The binder covers a patch of glutaredoxin made up of its C-terminal helix and tail, the neighbouring strands, and the end of an earlier helix. Isoleucines give this surface a greasy centre, with charged side chains and tyrosines around it.

Target sequence: MIEIYGIPKEAYHCYGCISAMKLLDDLGIPYTLKPVFKQVGVDIIPDRDMIEELAGRLNSKSLRFVYPQIFINNEHIGGYKELRAIYDY

Starting binder, a nanobody: EVQLVESGGGLVQAGGFLRLSCELRGSISNIIGMAWFRQAPGKEREFVAGMSRTTAYSEFVKGRFTISRDNAKSTVYLQMSSLKPEDTAIYFCARFALVRIGGIPDIKIYWGRGTQVTVSS

Co-folded model of the target and the binder:
């Protein structure tokens, strides 16, 4: 099971997020996007509950992260750079 | 049937070096990548270095560690230099494979048993 904490396109352009999802899509591997922004009315704002979930999984005192943050079978891999380095297209 | 065997760990002084090896005994179909992880006491297991066509290193080891492979020996290496007490951990090798579970593509992680690295000041 693969999970990607990432910034959805509606909020900001996240090259790493888009690239990680494309890499998995090209392999046909399913994943769960866990968006760190949410829509509230007409606004798109940080999803604090999702960000705190990530911080808990990383045992982090900070809520500031570089995105994406990727987990494979509950193992923290890192971002797109790390995912690409364990994948043999 | 499939076994990943790490070796090369041990006790070393700060500033020293070690070379870890991870041999695959048996075979794994559709390997897509290889990596080293580490786990210090009381901490979660964390990514150290990964290799496929490209390489990546965690920020804490960048410039000090090098991942490499010898396909003829089915072996992955981690060359460790400028070792620090903070590098003390059990080091695990991993291999990532494409599999199908009920016809759905997925990634399977094969883990080694780990090798202890202890860096004293």
């Amino acid at each position: 099971m693969i999970e990607i904490y990432g910034i959805p396109k509606e909020a900001y352009h996240c090259y790493g997020c888009i690239s990680a999802m494309k890499l998995l899509d090209d392999l046909g591997i399913p994943y769960t996007l866990k968006p760190v922004f949410k829509q509230v009315g007409v606004d798109i704002i940080p999803d604090r509950d999702m960000i705190e979930e990530l911080a808990g999984r990383l045992n982090s005192k900070s809520l500031r992260f570089v995105y994406p943050q990727i987990f494979i079978n509950n193992e923290h891999i890192g971002g797109y750079k790390e995912l690409r380095a364990i994948y043999d297209y | 049937e499939v076994q990943l065997v790490e070796s090369g760990g041990g006790l070393v002084q700060a500033g020293g070096f070690l070379r870890l090896s991870c041999e695959l005994r048996g075979s794994i179909s559709n390997i897509i990548g290889m990596a080293w992880f580490r786990q210090a006491p009381g901490k979660e297991r964390e990514f150290v270095a990964g290799m496929s066509r490209t390489t990546a290193y965690s920020e804490f080891v960048k410039g000090r560690f090098t991942i490499s492979r010898d396909n003829a020996k089915s072996t992955v290496y981690l060359q460790m230099s400028s070792l620090k007490p903070e590098d003390t951990a059990i080091y695990f090798c991993a291999r990532f494979a494409l599999v199908r579970i009920g016809g759905i593509p997925d990634i399977k992680i094969y883990w080694g048993r780990g090798t202890q690295v202890t860096v004293s000041s």

Nothing here is measured: every structure and every effect on binding is a computed prediction. Residues are numbered sequentially along each chain, without an antibody numbering scheme. Each step alters the working design, the best so far, and only improvements carry forward.

Do R53K and I109L undermine what the starting design already does well?

Result: Yes, predicted binding falls sharply. The binder's Arg53 originally rests against target Tyr89, and its Ile109 against target Ile72. The variant has no reliable placement, and the blame cannot be divided between the substitutions.

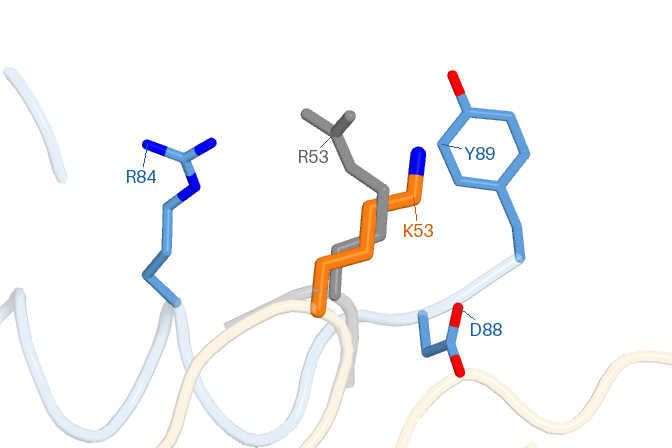
R53K near target Arg84, Asp88 and Tyr89, with the old side chain gray, the new one orange and target residues blue. Throughout, dashed lines are the polar contacts of just the one model drawn; the description keeps to bonds found in a majority of the models.

Is it true that P105E would leave binding unaffected?

Result: No, binding is predicted to drop. Pro105, in the binder's CDR3 loop, lies against target Gly28 and Ile29. With glutamate, the complex becomes uncertain, perhaps because a flexible, charged residue suits this nonpolar spot less than a rigid ring.

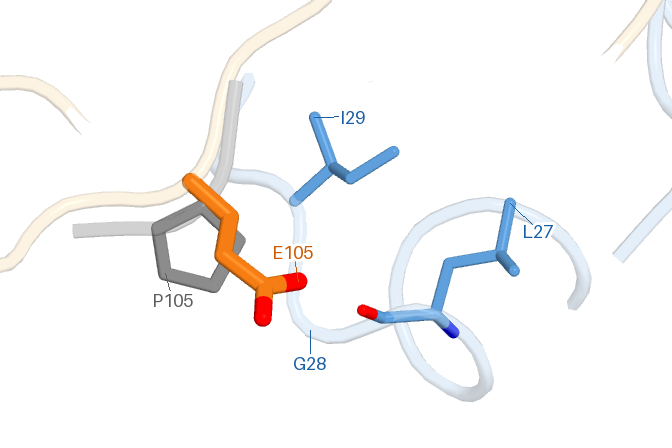
P105E beside target Leu27, Gly28 and Ile29.

Do M34E, T55I and R100L together favour or disfavour binding?

Result: They disfavour it in the model. The binder's Met34 and Thr55 only graze the target's last helix, and its Arg100 has no lasting contact. Such sparse contacts do not explain why the variant lacks a dependable fit.

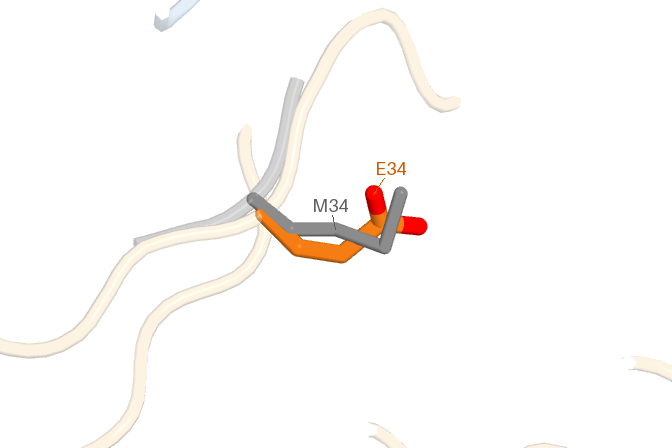
M34E, with no target residue close enough to draw.

True or false: G33L and F96I would cost the binder some binding?

Result: True, much of the predicted binding is lost. The binder's Phe96 sits on target Ile77 and Ile86, and its Gly33 skims the latter. No clear pose remains. Shrinking the ring or crowding the glycine site could each be responsible.

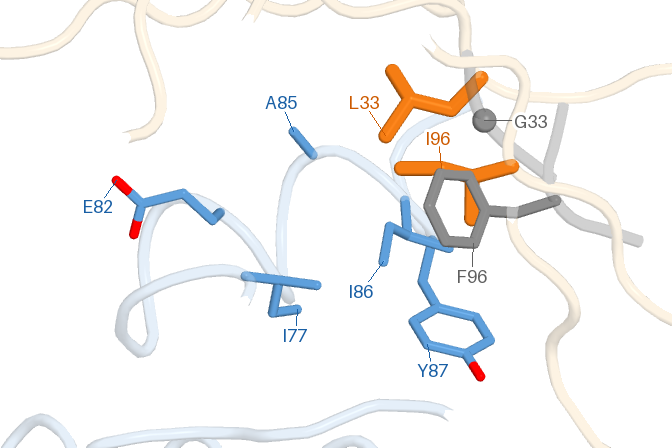
F96I and G33L with target Ile77, Ile86 and Tyr87.

Do T55D and I107V reduce binding?

Result: Yes, the predicted reduction is large. The binder's Ile107 nestles among target Ile2, Ile29 and Ile72, while its Thr55 brushes target Ala85. The variant cannot be placed confidently. Valine may underfill the hydrophobic cluster, though the new aspartate could also matter.

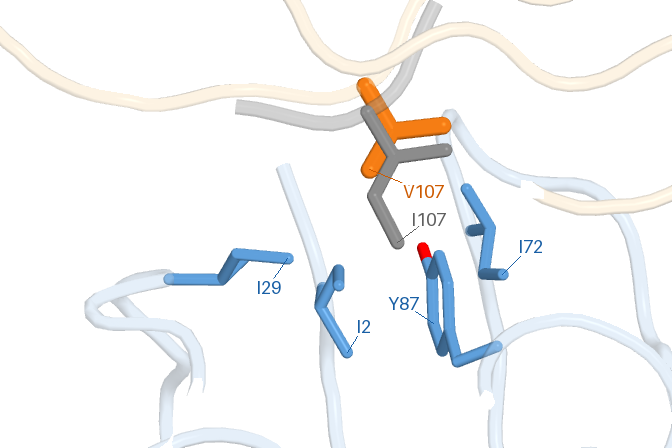
I107V among target Ile2, Ile29, Ile72 and Tyr87.

Imagine the working design with only I32R and T54W changed. How would its affinity compare?

Result: Predicted affinity is much higher, and both substitutions carry forward. Where the binder's Thr54 hardly reached the helix, Trp54 lies against target Arg84 and Asp88 and hydrogen-bonds to the latter. Binder residue 32 trades contacts with target Tyr87 and Asp88 for Tyr89. Tryptophan's broad ring and hydrogen-bond donor plausibly suit this charged rim, but the credit belongs to the pair.

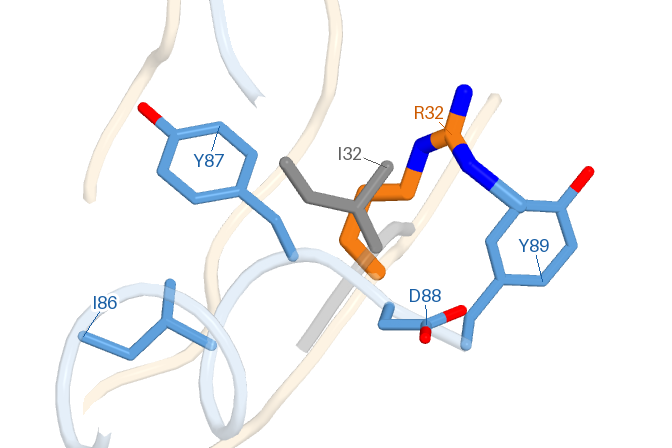
I32R beside target Ile86, Tyr87, Asp88 and Tyr89.

Do R32I, W54T and T55I undermine the working design?

Result: Yes, modelled binding weakens. The binder's Ile32 returns to target Tyr87, and its Thr54 offers a hydrogen bond to the target's Arg84 backbone in place of tryptophan's wider contacts. Binder Ile55 still only grazes target Ala85. Undoing the previous pair is the likely cause.

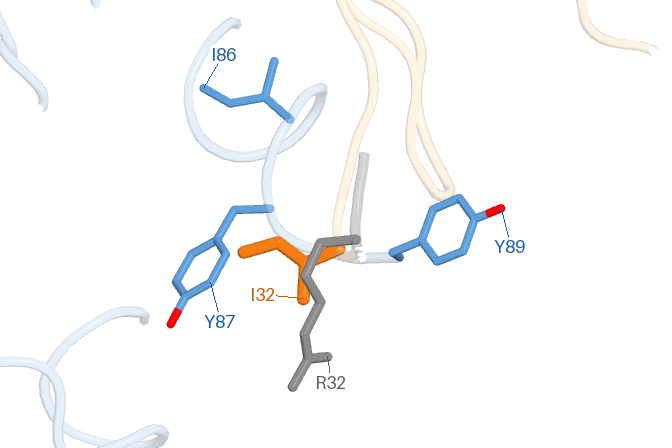
R32I beside target Ile86, Tyr87 and Tyr89.

Is it true that S29P, L98R and D106T would leave binding unaffected?

Result: No, predicted binding rises, and all three join the working design. The binder's Leu98 leaned on target Ile29; Arg98 instead hydrogen-bonds to the backbone of target Leu27. Exposed carbonyls at a helix end often suit arginine. The binder's Pro29 makes no stable contact and its Thr106 only faint ones, but either could help by shaping a loop.

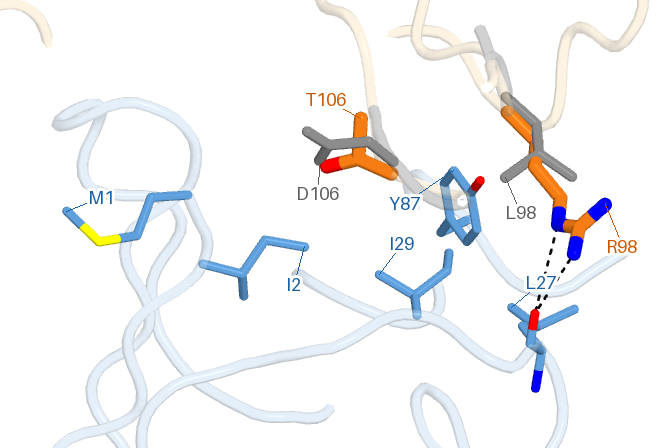
L98R and D106T near target Ile2, Leu27, Ile29 and Tyr87.

Does F96L favour or disfavour binding?

Result: It disfavours predicted binding. The binder's Phe96 spans target Ile77 and Ile86, whereas leucine holds only Ile86. A backbone hydrogen bond from binder Gly33 to that residue also disappears. The ring's reach seems to matter alongside its greasiness.

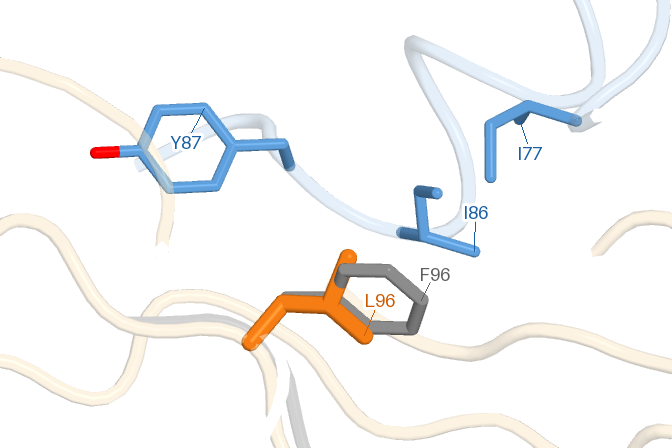
F96L with target Ile77, Ile86 and Tyr87.

True or false: A35R would cost the binder some binding?

Result: True, and the computed loss is large. The binder's Ala35 just meets target Ile86, and arginine leaves no convincing pose. There is probably little room for a long side chain here, especially a charged one.

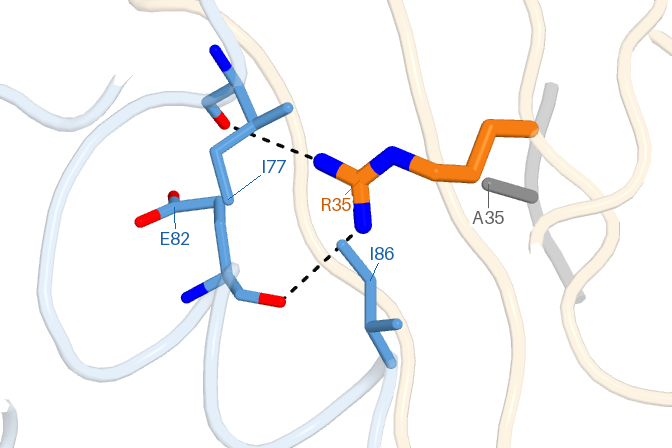
A35R near target Ile77, Glu82 and Ile86.

Does S52V reduce binding?

Result: Yes, severely, according to the prediction. The binder's Ser52 hydrogen-bonds with the target backbone at Arg84, Ala85 and Asp88. Valine is bulkier and lacks the hydroxyl, which may explain why no trustworthy complex emerges.

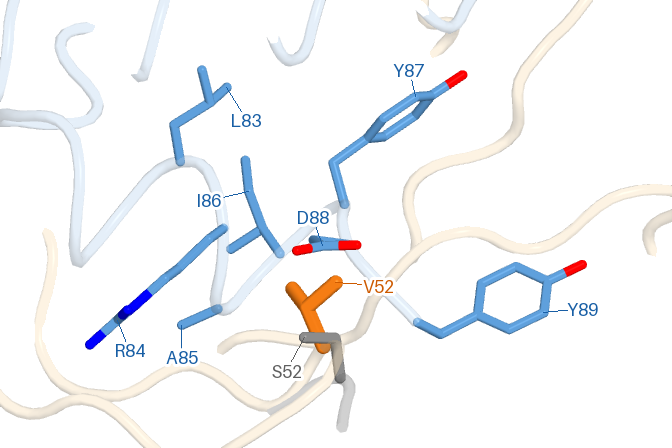
S52V laid onto the earlier design's pose, beside target residues Leu83 through Tyr89.

Imagine a version differing only by A56V and F96L. How would its affinity compare?

Result: Expected affinity is much lower. Binder Val56 keeps target Lys81 and adds Ala85, but the binder's Met51 and Ser52 lose hydrogen bonds to the target backbone. Its Leu96 again misses target Ile77. Since F96L alone costs less, valine probably adds harm by nudging CDR2 out of position.

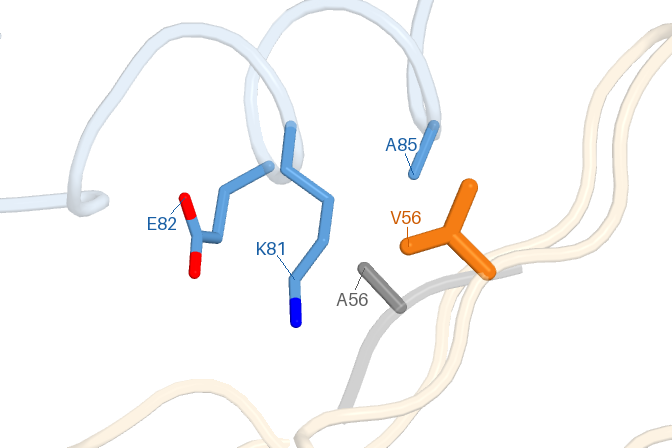
A56V beside target Lys81, Glu82 and Ala85.

Does R53H undermine what the working design does well?

Result: No, predicted binding keeps pace, and the working design retains Arg53. Histidine gives up the salt bridge to target Asp88 but preserves the backbone hydrogen bond to it and the contact with target Tyr89. That salt bridge appears dispensable.

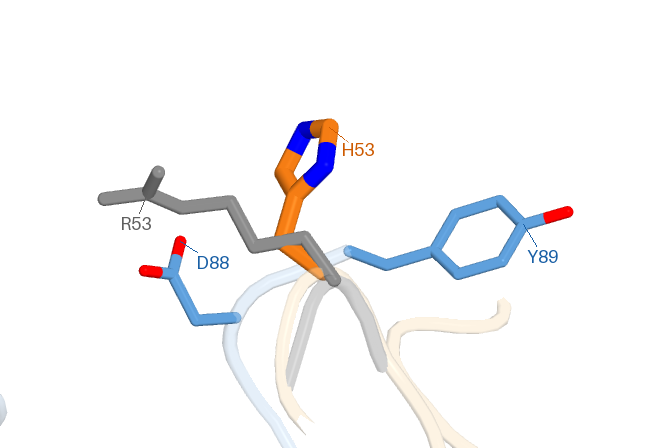
R53H with target Asp88 and Tyr89.

Is it true that R32S, A35I and S52T would leave binding unaffected?

Result: No, modelled binding drops steeply. The binder's Arg32 had rested on target Tyr87 and Tyr89; the variant's placement is unresolved. Shortening that side chain may hurt, as may adding branches at binder positions 35 and 52, both already sensitive to larger residues.

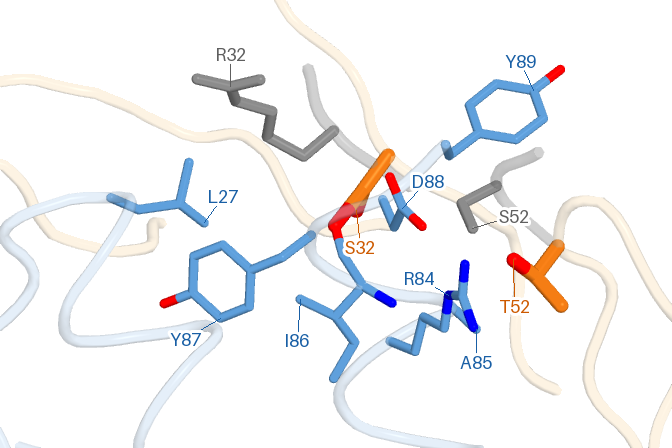
S52T and R32S near target Leu27 and Arg84 through Tyr89.

Do R32G, Y57L and F96H favour or disfavour binding?

Result: They strongly disfavour it in the prediction, leaving no settled pose. Glycine removes the binder side chain that meets the target's tyrosines, and histidine puts a polar ring where phenylalanine met isoleucines. Binder Tyr57 has no persistent target contact. Any of the three could contribute.

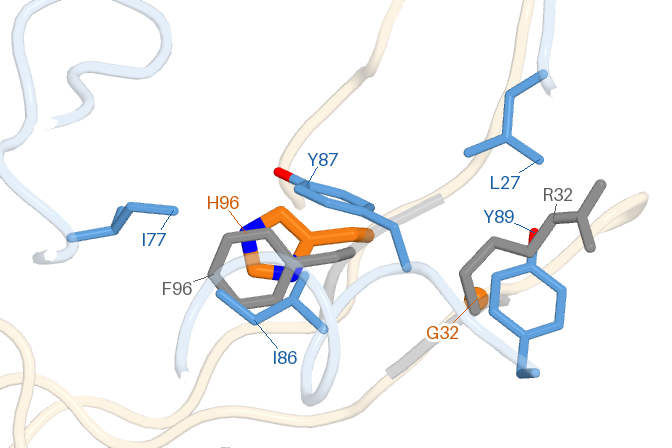
F96H and R32G with target Ile77, Ile86, Tyr87 and Tyr89.

True or false: I31F, A97L and I107L would cost the binder some binding?

Result: True, predicted binding suffers badly. Binder Leu107 keeps isoleucine's partners and adds target Ile29 and Asn73, while binder Phe31 and Leu97 lose their predecessors' faint contacts. Elsewhere, hydrogen bonds to target Ile86 and Asp88 vanish. Local gains may come at the expense of the overall fit.

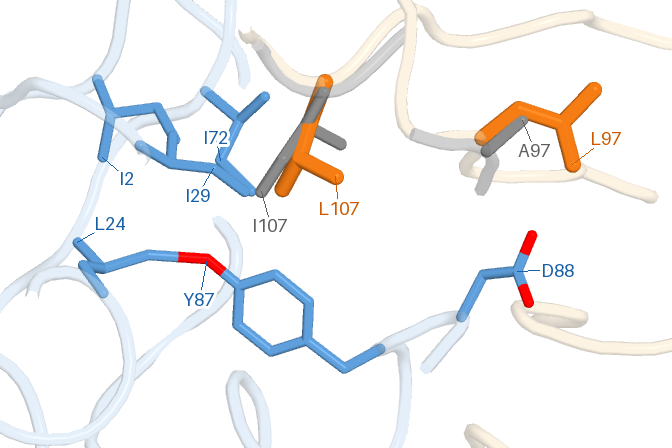
I107L and A97L among target Ile2, Ile29, Ile72 and Tyr87.

Does M34W reduce binding?

Result: No, it increases predicted binding and enters the working design. Like methionine, binder Trp34 scarcely touches the target. However, the binder's Arg32, Gly33 and Arg53 gain hydrogen bonds to the backbone of target Tyr87, Asp88 and Tyr89 respectively, while some contacts with target Arg84 and Ala85 go. The benefit looks indirect, perhaps through repositioned loops.

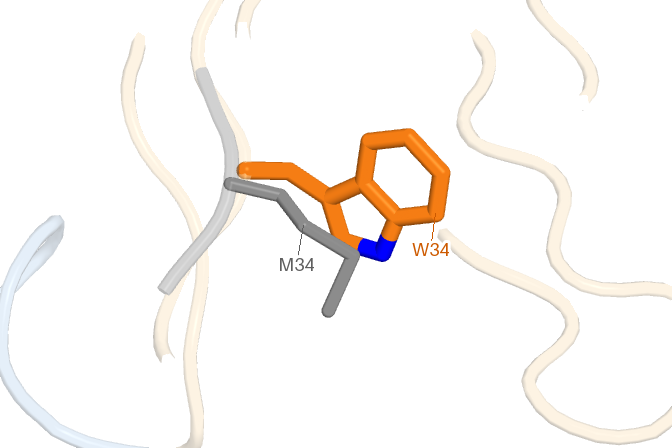
M34W, with no target residue near enough to show.

Imagine the working design with just A35M and W54Y. How would its affinity compare?

Result: Computed affinity is far lower. Binder Met35 presses on target Ile86, and binder Tyr54 still covers target Arg84 and Asp88 but lacks tryptophan's hydrogen bond. The backbone bonds gained with M34W also disappear. Crowding by methionine, the change of ring, or both could be responsible.

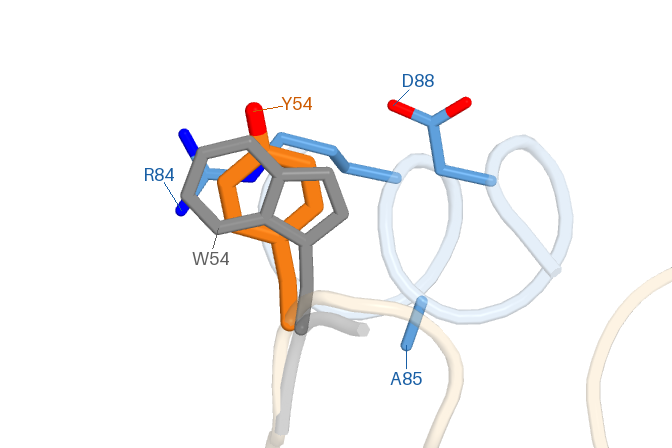
W54Y beside target Arg84, Ala85 and Asp88.

The best design overall carries S29P, I32R, M34W, T54W, L98R and D106T. It has a confidently modelled interface and is predicted to bind far better than the start.

Final sequence: EVQLVESGGGLVQAGGFLRLSCELRGSIPNIRGWAWFRQAPGKEREFVAGMSRWTAYSEFVKGRFTISRDNAKSTVYLQMSSLKPEDTAIYFCARFARVRIGGIPTIKIYWGRGTQVTVSS

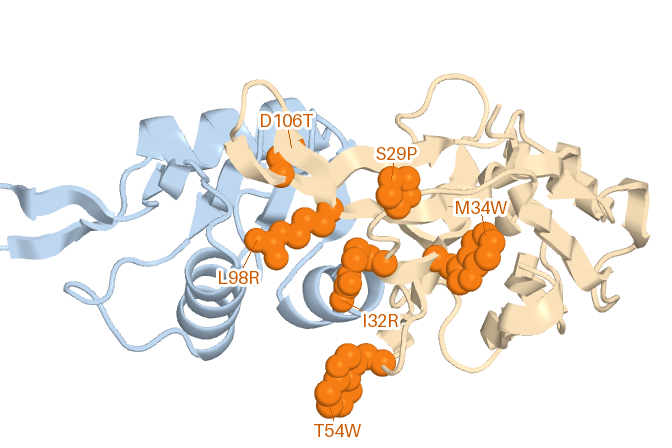
The final complex, with the target pale blue, the binder pale orange and side chains that differ from the start as orange spheres.

So what does this target want? The predictions favour hydrophobic cover for its isoleucines: the binder's Phe96 on target Ile86, its Phe37 on Ile77, its Pro105 on Ile29, and its Ile107 and Ile109 around Ile72. At the edge, binder Arg45 pairs with target Glu75, though no step tests this.

They also favour hydrogen bonds to the target's helix ends and tail. On the binder, that means a small hydroxyl at Ser52 and backbone pairing through Gly33 and position 53, where arginine or histidine serves. Binder Arg32, Trp54 and Arg98 add polar contacts, although each arrives in company, and Trp34 seems to help indirectly.

On the binder, the predictions argue against bulk at Ala35, Ser52 and probably Ala56, glutamate in place of Pro105, and smaller side chains at Phe96. An extra contact appears to be worth little if it unsettles the hydrogen bonds along the target's C-terminal end.